Researcher: The target is a phosphotyrosine protein phosphatase I domain-containing protein: MNVLFVCSRNQWRSPTAEQVFRRYSTLAVRSAGTSRNARKSVSHDLLQWADVICVMEHKHKNRLMAEYRRIIENKPLYVLDIPDDYRYMDPALVQLLEELVPEKLGITG

The starting antibody Fv is: VH: QVQLVQSGAEVKKPGASVKVSCKASGYTFTRAFMHWVRQAPGQGLEWMGYIFPRLGITKYNEKFRGKATMTSDTSASTAYMELSSLRSDDTAVYYCARQTSFYQGMDYWGQGTTVTVSS VL: DIVMTQSPSTLSASVGDRVTITCKASQDVDNRLAWYQQKPGKAPKLLISDATSLQSGVPSRFSGSGSGTEFTLTISSLQPDDFATYFCQQSSGDTYTFGQGTKLEIK

Predicted starting complex, target first:
């Protein structure tokens, strides 16, 4: 199952999610950012690849829907409500992701 | 206590279709992946694809794309695999197999359903 | 597709022997590998998950090792119940693939 994690810049939150969920055997994971200057920007191809999209904040959902509605409107999309308060692999961020993502996806984890 | 019970053996003519069922019990059906695996007589195992019942997400081995259709009924805890346009080389045992997201491998298997395609 | 190649294809052994079955992946699969045992007319049984993790209820004479592209299933002291066909299976790629199988026969 292809899961795309999205934040603004793809620097801290979404790359952490990608690293954390790499261990799940049934998941293929990638990350991207909504900003044009993100480390890895969201694209048509990334959104087509995704079966499920997890965004960190509602503003990310709104931005994706504004630009890519046709691709994503019928895909499961979850807002994790994780603020931009964490650096890459922050233990508190890892714990939040491990609590929220499996519950949103409904997987054993 | 986890159990996967498949529908009975089928004998079909070329060009027909068949729908195999796999009823799950002893776990939360929507929290695990259901795989389908083929084994032709005297041959090895061949992965056909899976369904994730919670979201209806499927993945197919490209060999079976357009040939196999995997569905589920979450209210009945049942997975289905349908084969269309049957040929004699579709004669095989078809297994359903469960996988949880936490580890590599299919930990519980159905008993298998023999599909025989003959004229 | 990631090709899984098992060796040997057939292995003859006696009760009490130590046997080793190998599985080679055409690409790096990390630890996303499982081992199965299958007896005639029966469904496969999961023995080893995550390359090395013994499944509950599987005898401790079974062990798995390896990562990346080369993996080994070992039976430390062969028992009569162990005569079966063994398969490896990778779940790293887009298509999951099985090895061709190793038939373990009584000598």
């Amino acid at each position: 199952m292809n899961v795309l994690f999205v934040c603004s810049r793809n620097q801290w939150r979404s790359p952490t999610a990608e690293q954390v969920f790499r261990r799940y055997s049934t998941l293929a994971v990638r990350s991207a950012g909504t900003s044009r200057n993100a480390r890895k920007s969201v694209s048509h191809d990334l959104l087509q690849w995704a079966d499920v999209i997890c965004v960190m904040e509602h503003k990310h959902k709104n931005r994706l829907m504004a630009e890519y509605r046709r691709i994503i409107e019928n895909k499961p999309l979850y807002v994790l409500d994780i603020p931009d308060d964490y650096r890459y692999m922050d233990p508190a961020l890892v714990q939040l992701l491990e609590e929220l993502v499996p519950e949103k996806l409904g997987i054993t984890g | 206590q986890v159990q996967l019970v498949q529908s009975g053996a089928e004998v079909k003519k070329p060009g027909a279709s068949v729908k195999v069922s796999c009823k799950a019990s002893g776990y939360t059906f929507t929290r695990a992946f259901m795989h389908w695996v083929r084994q032709a007589p005297g041959q090895g195992l061949e992965w056909m694809g899976y369904i994730f019942p919670r979201l209806g997400i499927t993945k197919y081995n490209e060999k079976f794309r357009g040939k196999a259709t995997m569905t589920s009924d979450t209210s009945a805890s049942t997975a289905y695999m349908e084969l269309s346009s049957l040929r004699s080389d579709d004669t095989a045992v078809y297994y359903c197999a469960r996988q949880t997201s936490f580890y590599q491998g299919m930990d519980y298997w159905g008993q298998g359903t023999t599909v025989t395609v003959s004229s | 597709d990631i090709v899984m190649t098992q060796s040997p294809s057939t292995l003859s052994a006696s009760v009490g022997d130590r046997v080793t079955i190998t599985c080679k992946a055409s690409q790096d699969v990390d630890n996303r590998l499982a081992w199965y045992q299958q007896k005639p007319g029966k469904a496969p049984k999961l023995l080893i998950s995550d390359a090395t993790s013994l499944q509950s209820g599987v005898p401790s004479r079974f062990s798995g090792s390896g990562s990346g592209t080369e993996f080994t299933l070992t039976i430390s002291s062969l028992q009569p119940d162990d005569f079966a066909t063994y398969f490896c299976q990778q779940s790293s790629g887009d298509t999951y693939t099985f090895g061709q199988g190793t038939k373990l026969e009584i000598k």

Modeller: The structures are computed rather than measured, so every effect on binding is a prediction.

Researcher: Numbering is sequential along each chain, with H: and L: marking the heavy and light chains and target residues unprefixed. What happens with leucine in place of H:Ser101, which rests against Ile107 from CDR-H3?

Modeller: Predicted affinity decreases sharply, and the mutant has no reliable binding pose. A branched, purely nonpolar side chain may suit this spot less well than a small polar one. The starting design remains the baseline.

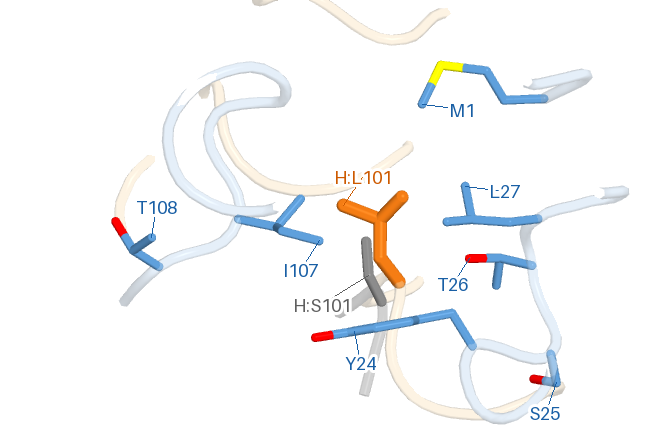
Leucine (orange) in place of H:Ser101 (gray), with target residues in blue, including Ser25, Ile107 and Thr108. Here and below, any dashes link polar atoms that lie close in one sampled model; the description keeps to bonds found in a majority of the models.

Researcher: What about glutamate in place of L:Asp94, a CDR-L3 residue with no lasting target contact?

Modeller: That is predicted to be beneficial. The glutamate hydrogen-bonds to Asn2 and Trp49 and lies against Asn2. The charge is the same, so the extra methylene probably lets the carboxylate reach these partners. This mutant becomes the baseline.

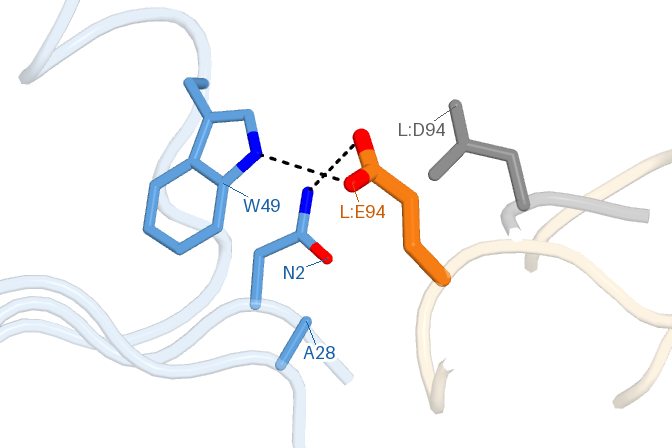
Glutamate in place of L:Asp94, near Asn2, Ala28 and Trp49.

Researcher: Next comes tyrosine in place of H:Arg31, with aspartate in place of L:Glu94. The CDR-H1 arginine hydrogen-bonds to the backbone and side chain of Thr108, and the glutamate to Asn2 and Trp49.

Modeller: Computed binding goes down steeply, with no dependable pose, so neither change is kept. The aspartate gives up the earlier gain. Since this mutant differs from the start only by the tyrosine, replacing the arginine probably costs something too.

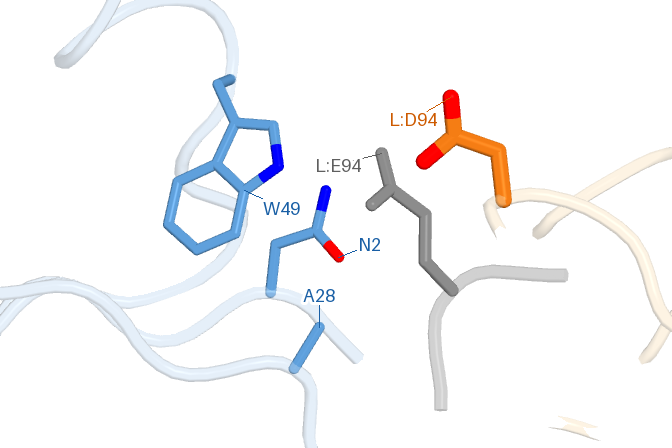
Aspartate in place of L:Glu94, near Asn2, Ala28 and Trp49.

Researcher: And valine in place of H:Gln104, which sits against Ser25 in CDR-H3?

Modeller: It is predicted to be neutral. Valine also touches Ser25, and H:Phe102 picks up contact with Thr108. The glutamine's amide seems dispensable, but the baseline stays as it is.

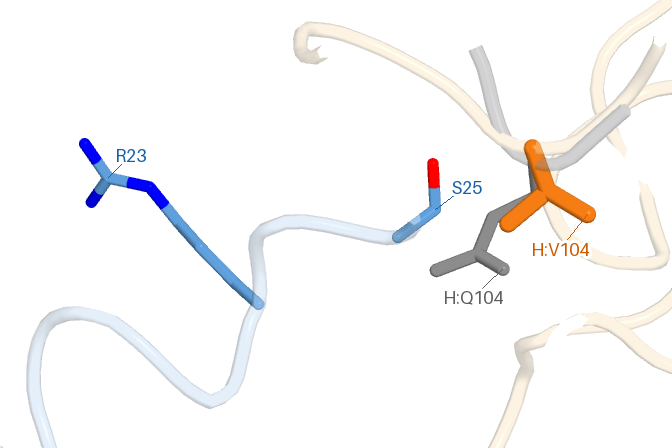
Valine in place of H:Gln104, near Arg23 and Ser25.

Researcher: Suppose we have glutamine in place of H:Arg54 and leucine in place of L:Gly93. The CDR-H2 arginine lies along Leu105 and Gly106 and hydrogen-bonds to the Leu105 backbone, while the glycine shares a backbone hydrogen bond with Met1.

Modeller: The pair is predicted to be strongly deleterious and is dropped. The antibody cannot be placed with confidence. Losing the arginine's reach or crowding the glycine's position could be responsible, but the effects cannot be separated.

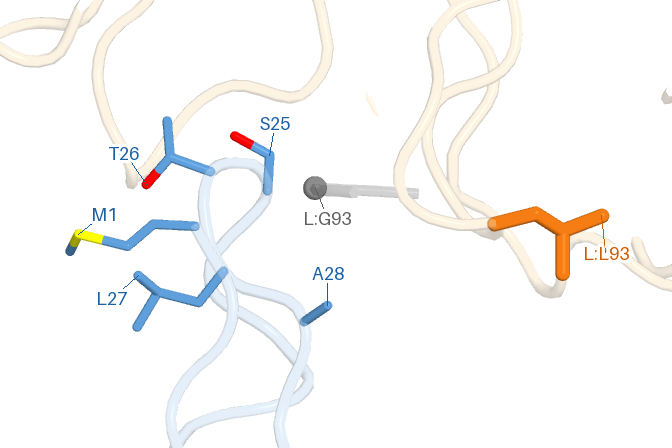
Leucine in place of L:Gly93, laid onto the earlier design's pose, near Met1, Thr26 and Ala28.

Researcher: How does valine in place of H:Tyr50 fare? That CDR-H2 tyrosine hydrogen-bonds to the backbone of Met1.

Modeller: Predicted affinity decreases greatly, and no trustworthy pose emerges. Valine has neither the length nor the hydroxyl for that bond, which may help anchor the target's N-terminus. The tyrosine stays.

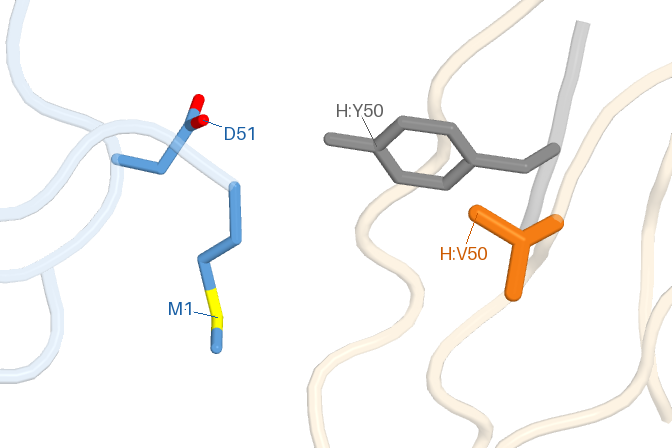
Valine in place of H:Tyr50, near Met1 and Asp51.

Researcher: Now take aspartate in place of H:Ala32 and tyrosine in place of H:Gln104. The CDR-H1 alanine has no stable contact, and the glutamine touches Ser25.

Modeller: Computed binding goes up, and both changes enter the baseline. H:Asp32 hydrogen-bonds to Thr108, while H:Tyr104 bonds to the Arg22 backbone and still touches Ser25. The backbones of H:Thr100 and H:Ser101 gain bonds to Ser25, as L:Arg32 lets go of Tyr24 and Ser25. The new bonds plausibly secure two target loops, though this mutant alone cannot apportion the credit.

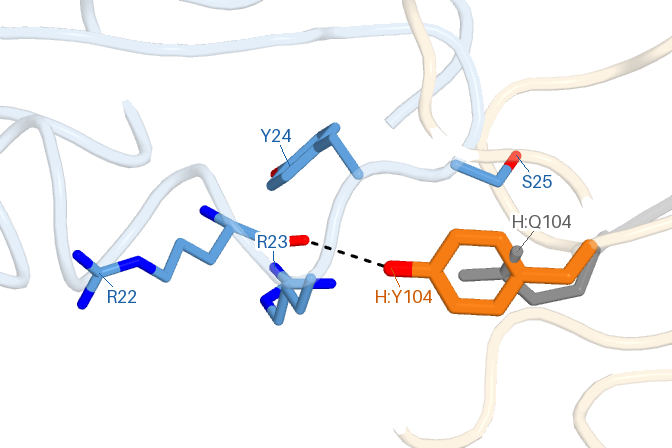
Tyrosine in place of H:Gln104, near Arg22, Arg23, Tyr24 and Ser25.

Researcher: What of serine in place of H:Phe33, with phenylalanine in place of H:Ile57? H:Phe33 presses against Met1 and Thr26, and H:Ile57 against Met1 and Asp51.

Modeller: Together they are predicted to be highly deleterious, leaving no convincing pose, and the baseline holds. One change removes a ring beside Met1 and the other adds bulk there, so either could spoil the nonpolar fit around the methionine.

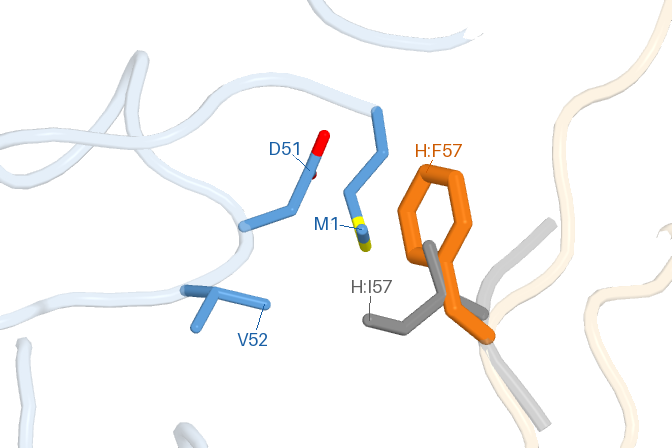
Phenylalanine in place of H:Ile57, near Met1, Asp51 and Val52.

Researcher: And valine in place of H:Tyr104, which bonds to the Arg22 backbone and touches Ser25?

Modeller: Predicted affinity is about the same, so the tyrosine stays. Valine keeps the Ser25 contact without the Arg22 bond. H:Ser101 loses its bonds to Ser25 and H:Arg54 its packing against Leu105, while L:Arg32 regains Tyr24 and Ser25, perhaps compensating. Valine matches both glutamine and tyrosine here, which suggests that H:Asp32 supplies most of the earlier pair's gain.

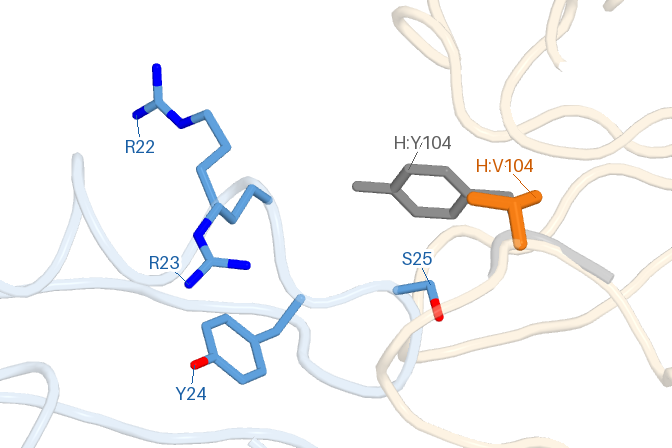
Valine in place of H:Tyr104, near Arg22, Tyr24 and Ser25.

Researcher: H:Gln99 in CDR-H3 hydrogen-bonds to Ser25 and leans on Thr26. What does serine in its place do?

Modeller: Computed binding goes down a long way. Serine makes no persistent contact, the pose shifts, and hydrogen bonds from H:Arg54 to Leu105 and from H:Ser101 to Ser25 are lost. It is probably too short to supply a contact that positions the wider interface. The glutamine is retained.

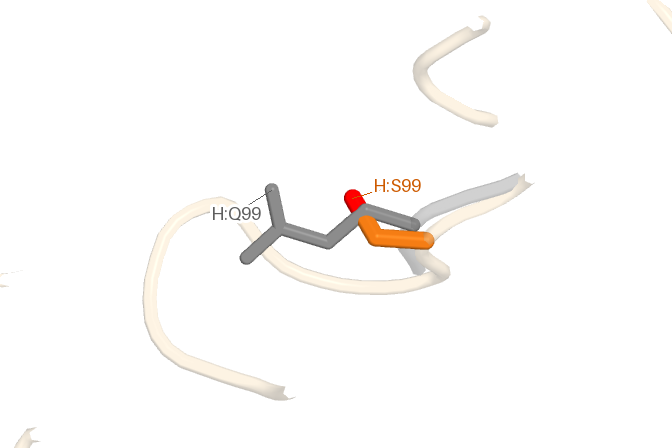
Serine in place of H:Gln99, with the old binder laid onto the new pose and no target residue close enough to draw.

Researcher: Consider arginine in place of H:Ser101 and methionine in place of L:Glu94. The serine now bonds to Ser25 and the Thr108 backbone, while the glutamate touches Ala28 and Trp49 and bonds to the latter.

Modeller: Predicted affinity decreases markedly, so both are set aside. The arginine keeps the backbone bonds to Ser25, lies against Tyr24 and Ile107, and bonds to Tyr24 and the backbones of Ile107 and Gly109. However, methionine has no stable contact, H:Gln99 loses its Ser25 bond, and H:Phe102 leaves Thr108. Those losses may outweigh the new contacts, though neither change can be blamed alone.

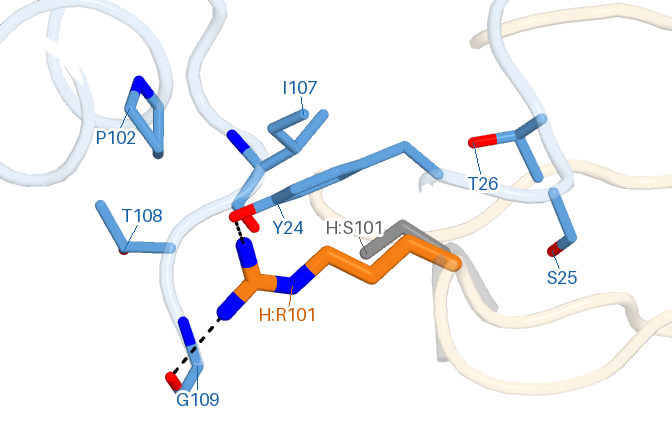
Arginine in place of H:Ser101, near Tyr24, Ser25, Ile107 and Gly109.

Researcher: What about tyrosine in place of H:Arg54 and asparagine in place of H:Ile57? The arginine covers Leu105 and Gly106 and bonds to the Leu105 backbone, and the isoleucine meets Met1 and Asp51.

Modeller: This mutant is predicted to be deleterious and is not kept. Tyrosine preserves the packing but not the bond, and asparagine touches only Asp51. New contacts of H:Phe52 with Gly106 and H:Leu55 with Met1 apparently fail to make up for the missing bond, the missing isoleucine contact, or both.

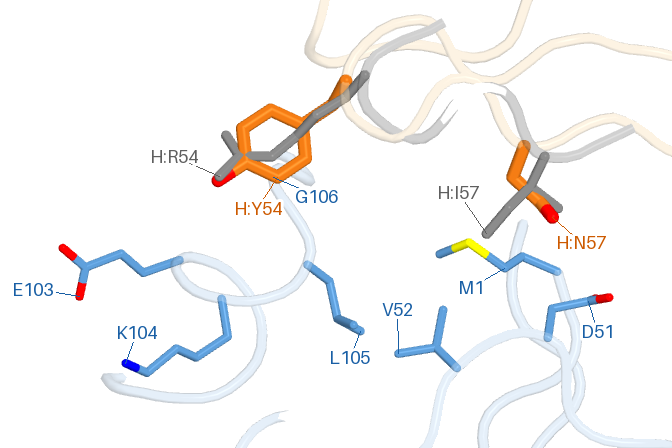
Tyrosine in place of H:Arg54 and asparagine in place of H:Ile57, near Met1, Asp51, Leu105 and Gly106.

Researcher: And lysine in place of L:Glu94, which contacts Ala28 and bonds to Trp49?

Modeller: Computed binding goes down, and the glutamate stays. Lysine finds no steady partner, although H:Leu55 gains contact with Pro76. Tryptophan's ring NH needs a hydrogen-bond acceptor, which lysine's side chain lacks, so length alone seems insufficient.

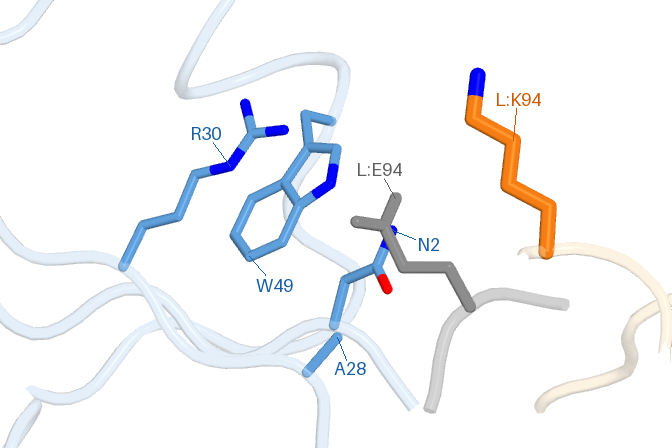
Lysine in place of L:Glu94, near Asn2, Ala28, Arg30 and Trp49.

Researcher: How about glycine in place of L:Ser92, which only grazes Leu27 and Ala28?

Modeller: The change is predicted to be neutral and is not carried forward. Glycine has no lasting contact, and the serine probably contributes little to begin with.

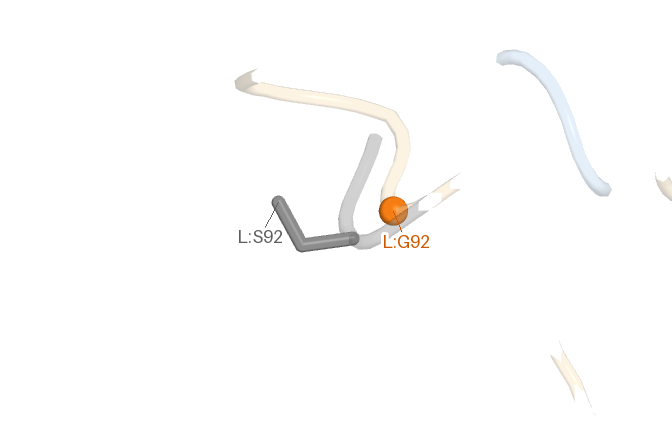
Glycine in place of L:Ser92, with no target residue close enough to draw.

Researcher: Next door, L:Gly93 has its backbone bond with Met1. What follows from serine in its place?

Modeller: Computed binding holds level, and the baseline keeps glycine. Serine loses that bond and forms no other stable contact. The contacts do not explain why this costs so little.

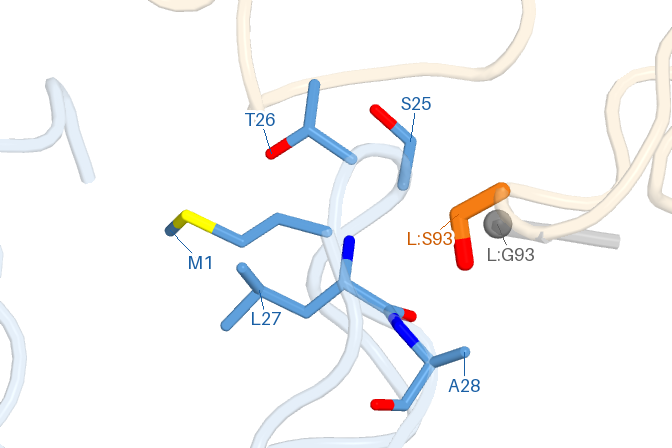
Serine in place of L:Gly93, near Met1, Thr26 and Ala28.

Researcher: And valine in place of H:Tyr103, with aspartate in place of L:Gly93? Their backbones bond to Ser25 and Met1, respectively.

Modeller: Predicted affinity is essentially unchanged, and neither is adopted. Valine keeps the Ser25 bond, probably because it needs only the main chain. Aspartate trades the Met1 bond for contact with Ala28, while H:Phe102 gains Tyr24 and H:Tyr104 bonds to the Arg23 backbone.

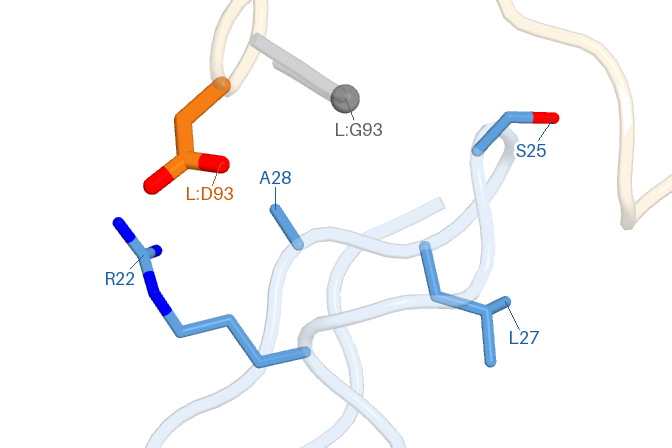
Aspartate in place of L:Gly93, near Arg22, Ser25, Leu27 and Ala28.

Researcher: Which design is best overall?

Modeller: The one with aspartate in place of H:Ala32, tyrosine in place of H:Gln104 and glutamate in place of L:Asp94. Its predicted affinity is far above that of the start, and its interface is modelled with confidence: VH: QVQLVQSGAEVKKPGASVKVSCKASGYTFTRDFMHWVRQAPGQGLEWMGYIFPRLGITKYNEKFRGKATMTSDTSASTAYMELSSLRSDDTAVYYCARQTSFYYGMDYWGQGTTVTVSS VL: DIVMTQSPSTLSASVGDRVTITCKASQDVDNRLAWYQQKPGKAPKLLISDATSLQSGVPSRFSGSGSGTEFTLTISSLQPDDFATYFCQQSSGETYTFGQGTKLEIK

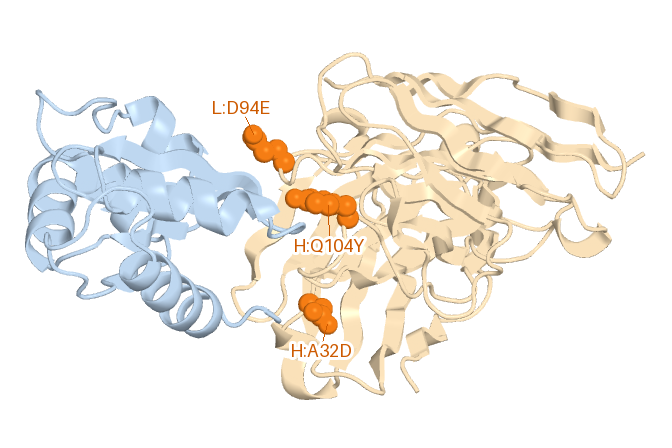
The final complex, with the target pale blue, the binder pale orange and side chains that differ from the start as orange spheres.

Researcher: What does this target want from a binder?

Modeller: The predictions favor surrounding Met1 with nonpolar side chains at H:Phe33, H:Phe52 and H:Ile57, with H:Tyr50 bonding to its backbone and H:Lys59 forming a salt bridge with Asp51. Elsewhere they favor polar groups of suitable reach: H:Gln99 and the CDR-H3 backbone for Ser25, H:Asp32 for Thr108, and L:Glu94 for Trp49. H:Arg31 and H:Arg54 seem worth keeping against the C-terminal stretch, though the evidence for them, as for H:Phe33 and H:Ile57, comes from paired changes.

H:Tyr103, H:Tyr104 and L:Ser92 appear tolerant, and L:Gly93 accepts serine or aspartate. The predictions argue against shortening H:Tyr50 or H:Gln99, putting leucine in place of H:Ser101, shortening L:Glu94 or reversing its charge, and adding contacts at the expense of the anchoring hydrogen bonds.